Mutational analysis of a minibinder against a Bifidobacterium DUF3846 domain-containing protein

Target, the DUF3846 domain-containing protein: MKAYVYDATTQQAHVEEFEPEGALRMLQTAVGGCVECCTPDMLRVRNIDMWVNEECLLLDDAPFAFTVLVNNHPVPVFGNAVFTRVDEQGDTVGLTDGDLAVLEHMLA

Starting binder: MSRRTRRRAILYSQLYVKTMRRIEAAGGPNASDQDTRKAGALYAWLASWLSPEELERLIERAAREV

The predicted pose of the binder on its target:
């Protein structure tokens, strides 16, 4: 399965491969802590989740990643962000090649 | 505005003030791109939820507390 990982420090992204049973560990490792799910408005119709470190707000030196619209508010993202697809059962699944193309364009 | 959003506004205003103080200490034009973008993003979020008067009061409060 494929995830898309945005590194706030380098301002670059890469594809991360993961097994279904290792999804939570992959998310926690990539963000560097506890994860919170946030869905940008433009990704909602595609069932793409955005995962961020919920504790980054407590860090004075957290690197700024990017801004996205969430419910029409310009929400700042701090630290790394990871994108995955969600299925109808609410389980984390892999991104498609179409999803990756959208994410590369959104984050360019 | 929900209680959760109000709590986030308090936190973001404090982070905004800390970030602006780093920009000022660096001499403004010499501030890092990271700090400049961070401050702008925090202000934009705050302004999307708060009136200009509420925003001013919250930033002034944050300046006294951080």
């Amino acid at each position: 399965m494929k995830a898309y990982v945005y590194d706030a420090t380098t301002q670059q992204a890469h594809v991360e491969e993961f097994e279904p049973e290792g999804a939570l560990r992959m998310l926690q490792t990539a963000v560097g802590g506890c994860v919170e799910c946030c869905t940008p408005d433009m990704l909602r119709v595609r069932n793409i989740d955005m995962w961020v470190n919920e504790e980054c707000l407590l860090l004075d030196d957290a690197p700024f990643a990017f801004t996205v619209l969430v419910n029409n508010h310009p929400v700042p993202v701090f630290g790394n962000a990871v994108f995955t697809r969600v299925d109808e059962q609410g389980d984390t699944v892999g991104l498609t090649d179409g999803d990756l193309a959208v994410l590369e364009h959104m984050l360019a | 505005m929900s209680r959760r959003t109000r709590r986030r506004a308090i936190l973001y205003s404090q982070l905004y003030v800390k970030t602006m103080r780093r920009i000022e200490a660096a001499g403004g034009p010499n501030a890092s791109d990271q700090d400049t973008r961070k401050a702008g993003a925090l202000y934009a979020w705050l302004a999307s939820w708060l009136s200009p008067e509420e925003l001013e009061r919250l930033i002034e409060r944050a300046a006294r507390e951080v």

All structures and effects described here were computed by structure prediction, and none was measured.

(1) The first variant combined L11I, K18R, R22Y and K38R. In the starting binder, the initial incumbent, L11 had no stable partner, K18 formed a salt bridge with target D60, and R22 grazed that aspartate. K38 hydrogen-bonded to the backbone of target D60 and A62 and lay against F64 and F78. Predicted binding was weaker. R18 kept the salt bridge but not the packing, Y22 made no lasting contact, and R38 lost the bond to target A62. Looser engagement of this target loop may have been responsible.

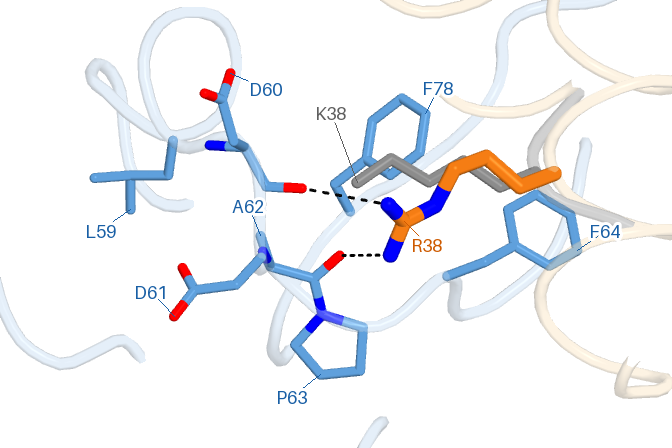
K38R near target D60, A62, F64 and F78, with the old side chain gray, the new one orange and target residues blue. Dashes in these pictures mark polar contacts in a single prediction; the description keeps to bonds found in a majority of the models.

(2) R8H, A41E and W45Y were introduced together. Binder R8 had brushed target E36, A41 had rested on F64, and W45 had covered V75 and P76. The variant showed weaker predicted binding. E41 and Y45 kept the same partners, but H8 had none, and binder Q34 lost its hold on target F64. A carboxylate beside that phenyl ring was plausibly unfavorable, although its effect was not isolated.

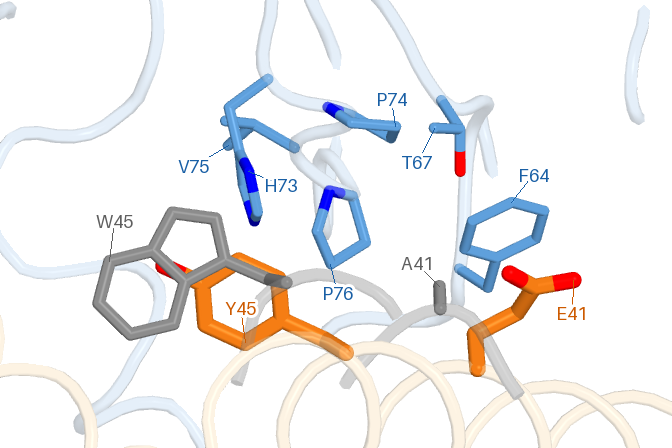
W45Y and A41E with target F64, V75 and P76.

(3) K38H alone replaced the binder lysine that reached past target F64 and F78 to the backbone of D60 and A62. Predicted binding was much weaker, and the binder could not be placed reliably. Histidine, shorter and mostly uncharged, probably could not supply the same hydrogen bonds.

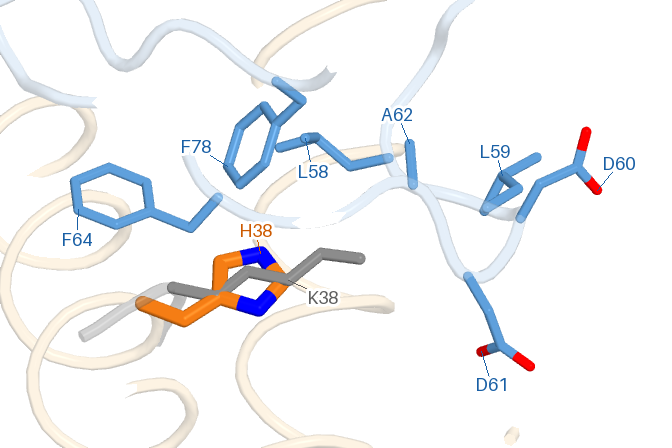
K38H with target D60, A62, F64 and F78.

(4) K38R was combined with W45P and W49S, changing the same lysine and the binder tryptophans that lay against target V75 and P76 (W45) and H73 (W49). The result was far weaker predicted binding, with no dependable model of the complex. Proline may have distorted the second helix, and both tryptophan replacements removed much nonpolar surface.

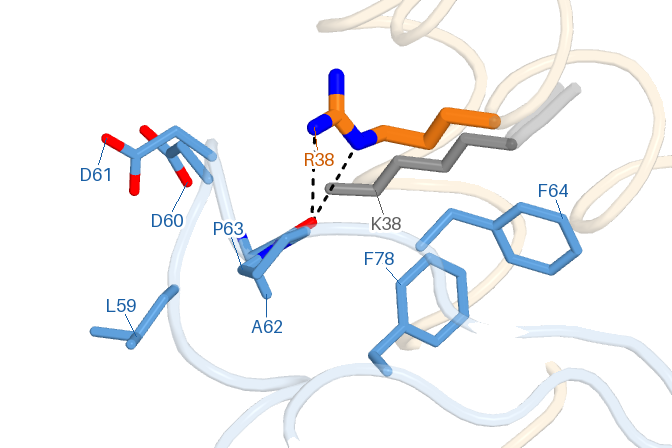
K38R beside target D60, A62, F64 and F78.

(5) K38Y put an aromatic ring in place of the lysine bonded to the target backbone at D60 and A62. Predicted binding was again much weaker, and the binder's position was uncertain. Despite the neighboring target phenylalanines, the site appeared to need a flexible, positively charged side chain.

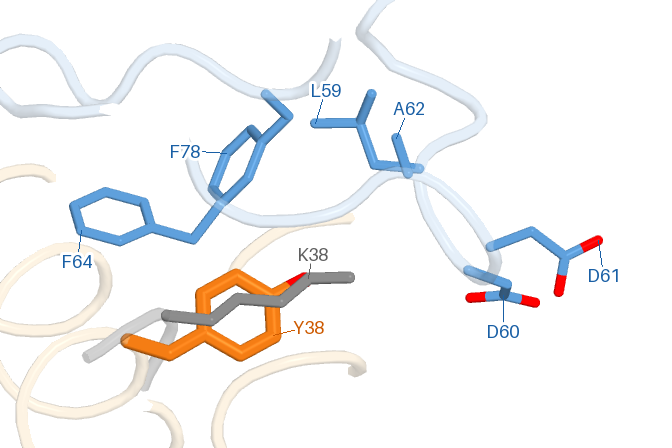
K38Y with target D60, A62, F64 and F78.

(6) K38R was next made by itself, at the lysine that contacted target D60, A62, F64 and F78. Predicted binding was essentially unchanged, and the starting design remained the incumbent. R38 bonded to the backbone of target D61 and A62 and lay against D61 and F78. Arginine apparently preserved the necessary reach and charge, suggesting that the losses in variants 1 and 4 involved their other mutations.

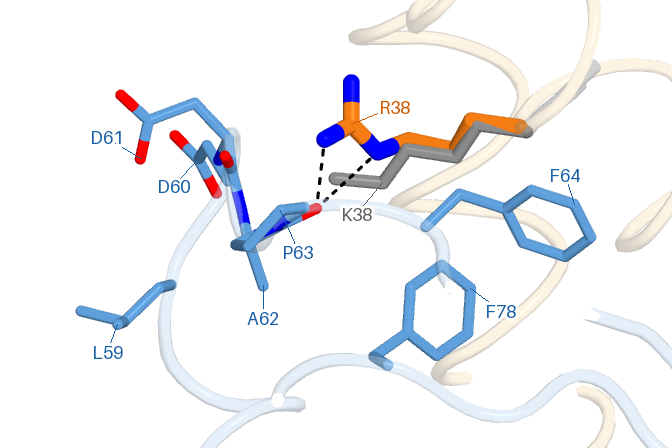
K38R among target D61, A62, F64 and F78.

(7) This variant carried Q34F, L42Q and A44D. Binder Q34 had touched target P63 and F64 and bonded to the F64 backbone, L42 had met F78, and A44 had just reached P74. Predicted binding was far weaker, with no trustworthy placement. Possible causes included the loss of the hydrogen-bonding amide and the arrival of polar groups beside nonpolar target residues.

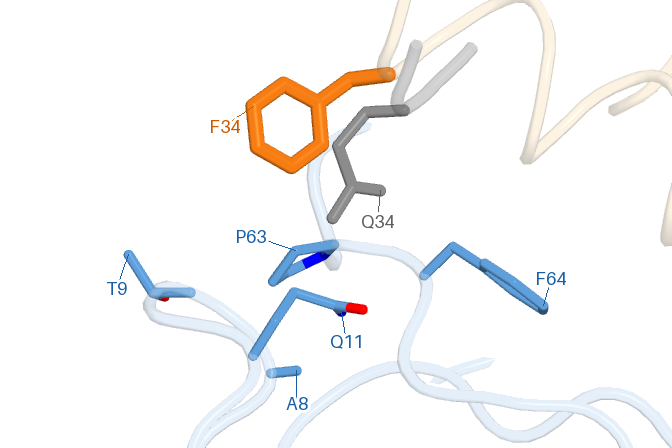
Q34F near target P63 and F64.

(8) R8Q, Y12L, W45F and W49Q were made together. Binder R8 had skimmed target E36, Y12 had contacted L57 and P76, and the tryptophans had covered H73, V75 and P76. Much weaker predicted binding followed, and the arrangement of the complex was unresolved. Shrinking several aromatic side chains at once may have left too little packing.

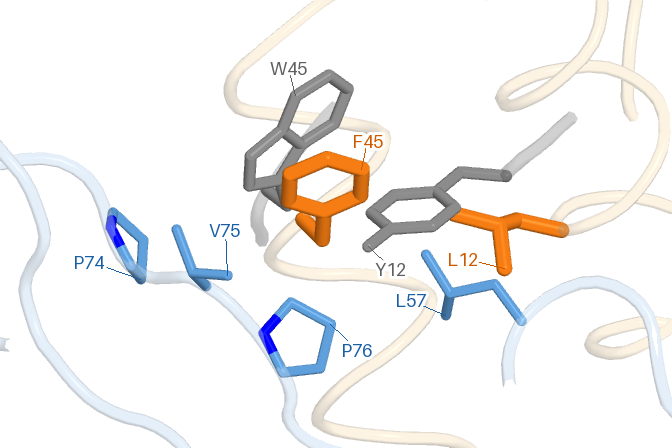
W45F and Y12L with target L57, V75 and P76.

(9) Q34N shortened the binder amide that lay against target P63 and F64 and bonded to the F64 backbone. Predicted binding was stronger, and this variant became the incumbent. N34 made the same contacts, so these did not explain the gain. The shorter side chain may have held its amide in place with less freedom to move.

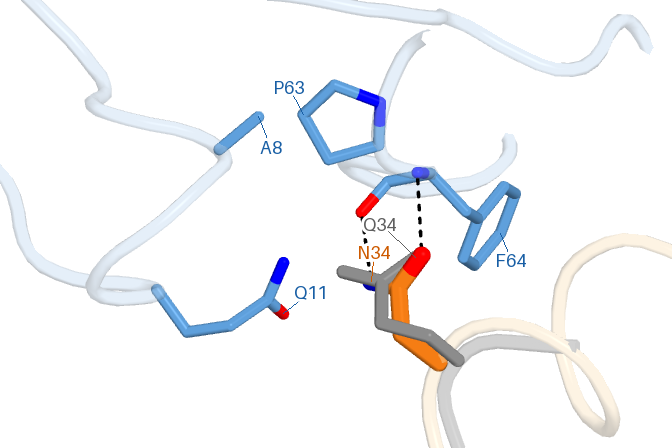
Q34N beside target P63 and F64.

(10) R8L, T36V and W45F were added to the new incumbent. Binder R8 had lightly touched target E36 and L57, T36 had no regular partner, and W45 had rested on V75 and P76. The combination gave stronger predicted binding, and all three mutations were retained. L8 settled against target L57, F45 kept the tryptophan's partners, and V36 stayed off the interface. The leucine pairing offered a plausible explanation, but no mutation was tested alone.

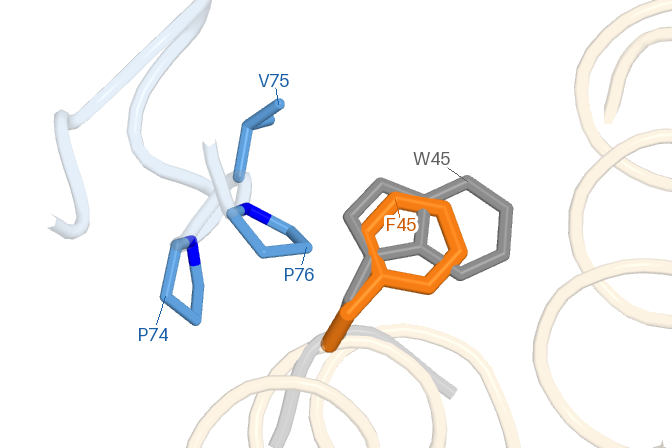
W45F with target P74, V75 and P76.

(11) R22D reversed the charge of a binder residue at the fringe of target D60. Predicted binding was weaker. D22 found no partner, and the salt bridges from binder K18 to target D60 and from binder R4 to target E36 disappeared. Repulsion from the acidic target loop may have disturbed the first helix.

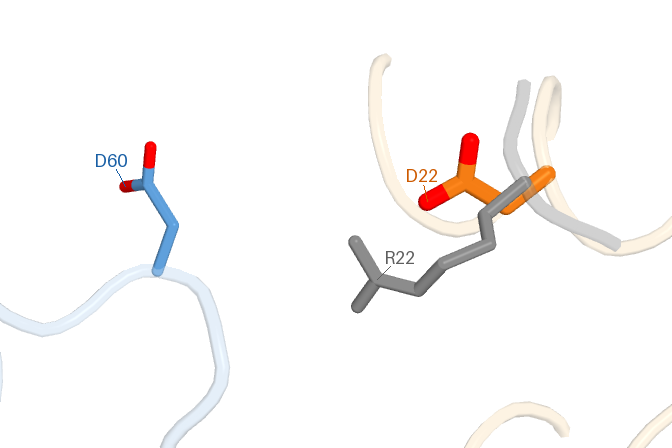
R22D near target D60.

(12) R37L, K38I, A41E and F45Y all altered the second helix. Binder R37 had hydrogen-bonded to target Q11 and K38 to the backbone of D60 and A62. Both, like A41, had touched target F64, while F45 had covered V75 and P76. Predicted binding was much weaker, and no reliable complex emerged. Neither L37 nor I38 could form side-chain hydrogen bonds, and the effect of I38 would fit the earlier results for histidine and tyrosine.

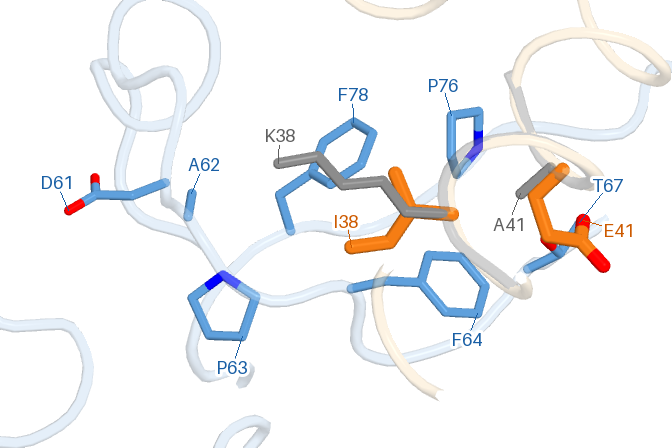
K38I and A41E, laid onto the earlier design's pose, with target A62, F64 and F78.

(13) W49Y exchanged the binder ring lying against target H73. Predicted binding stayed about the same, and the mutation was not kept. Y49 still met the histidine, although binder L8 lost contact with target L57. Either ring seemed adequate here.

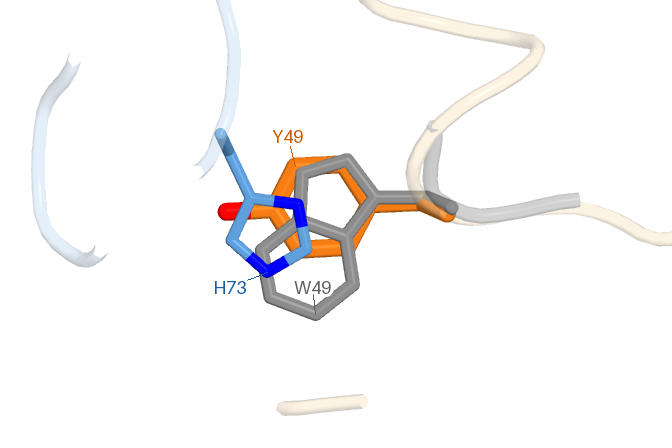
W49Y beside target H73.

(14) The next variant combined R4Y, Y12F, N34A and R37E. Binder R4 had paired with target E36, and Y12 had touched L57, P76 and F78. N34 had bonded to the target F64 backbone and R37 to Q11. Predicted binding was far weaker, leaving the binder's placement in doubt. Removing several polar links while adding negative charge against an acidic target was a likely cause.

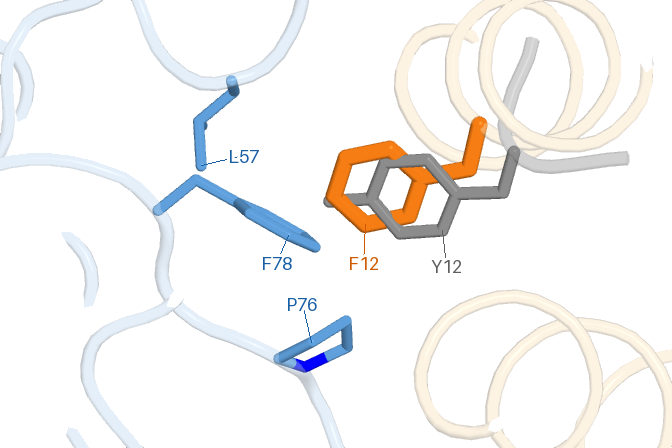
Y12F with target L57, P76 and F78.

(15) A9L, L11R, D33S and G40R changed four binder residues that had no persistent contact with the target. Predicted binding was stronger, and the variant became the incumbent. R11 hydrogen-bonded to the backbone of target L57 and L58, lay against L58 and formed a salt bridge with D60. Binder W49 also gained a hydrogen bond to target H73. L9, S33 and R40 remained off the interface, making R11 the likeliest contributor, although the others could have helped through charge or helix stability.

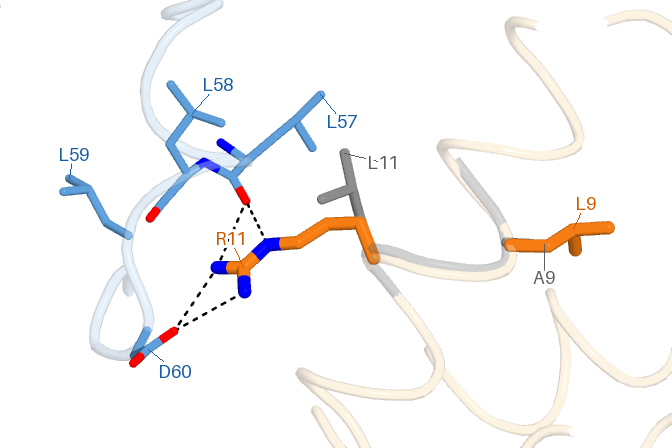
L11R and A9L with target L57, L58 and D60.

(16) A41V enlarged the small binder side chain resting on target F64. This single mutation made predicted binding much weaker. V41 touched target P76 as well as F64, and the binder moved. Its R11 left target L57 and L58, forming new bonds to E36 and the E54 backbone. The branched valine was probably too bulky for the original close fit, and the new contacts did not compensate.

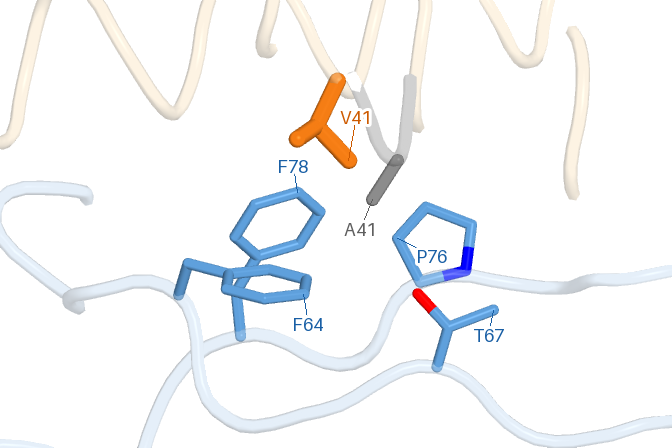
A41V with target F64, P76 and F78.

(17) R11L, S33D and N34Q restored starting residues, alongside R61L in the third helix. Binder R11 had engaged target L57, L58 and D60, and N34 had bonded to the F64 backbone, while S33 and R61 had no lasting partners. Predicted binding was weaker. L11 only grazed the target leucines, Q34 kept its packing without the hydrogen bond, and binder R37 lost its bond to the target A65 backbone. These losses were consistent with useful roles for R11 and N34.

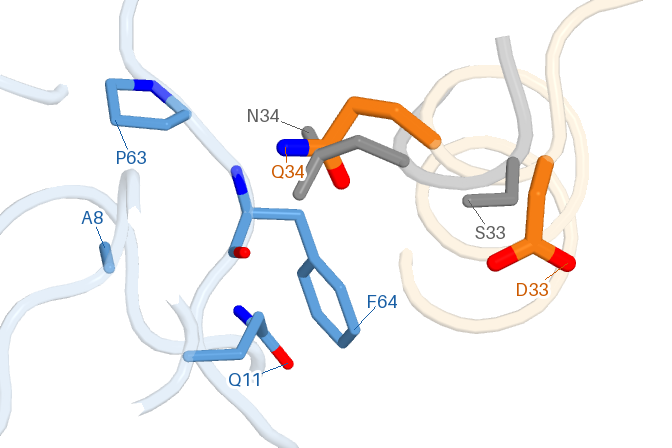
N34Q and S33D near target Q11, P63 and F64.

Variant 15 was the best overall, with a confidently modelled interface and much stronger predicted binding than the starting design. It carried R8L, A9L, L11R, D33S, Q34N, T36V, G40R and W45F.

Final binder: MSRRTRRLLIRYSQLYVKTMRRIEAAGGPNASSNDVRKARALYAFLASWLSPEELERLIERAAREV

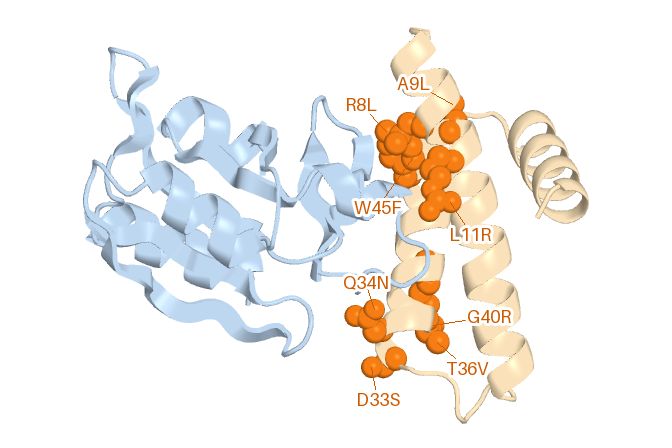
The final complex, with the target pale blue, the binder pale orange and side chains that differ from the start as orange spheres.

The predictions favored long, positively charged side chains around the target's acidic D60 loop: lysine or arginine at binder position 38, supported by R11, K18 and R22. Nearby, they favored asparagine at binder position 34 and alanine at 41, both against target F64. Binder Y12, L15, L42 and F45 covered the nonpolar surface formed by target L57, V75, P76 and F78, and either tryptophan or tyrosine at 49 suited target H73. Binder R4, R37 and S48 added polar links to target E36, Q11 and H73, respectively, though their individual importance was not established.

The clearest changes to avoid were histidine or tyrosine at binder position 38, valine at 41 and aspartate at 22. Combined mutations also argued, less directly, against proline in the second helix, shrinking several aromatics together, and placing acidic residues beside target F64.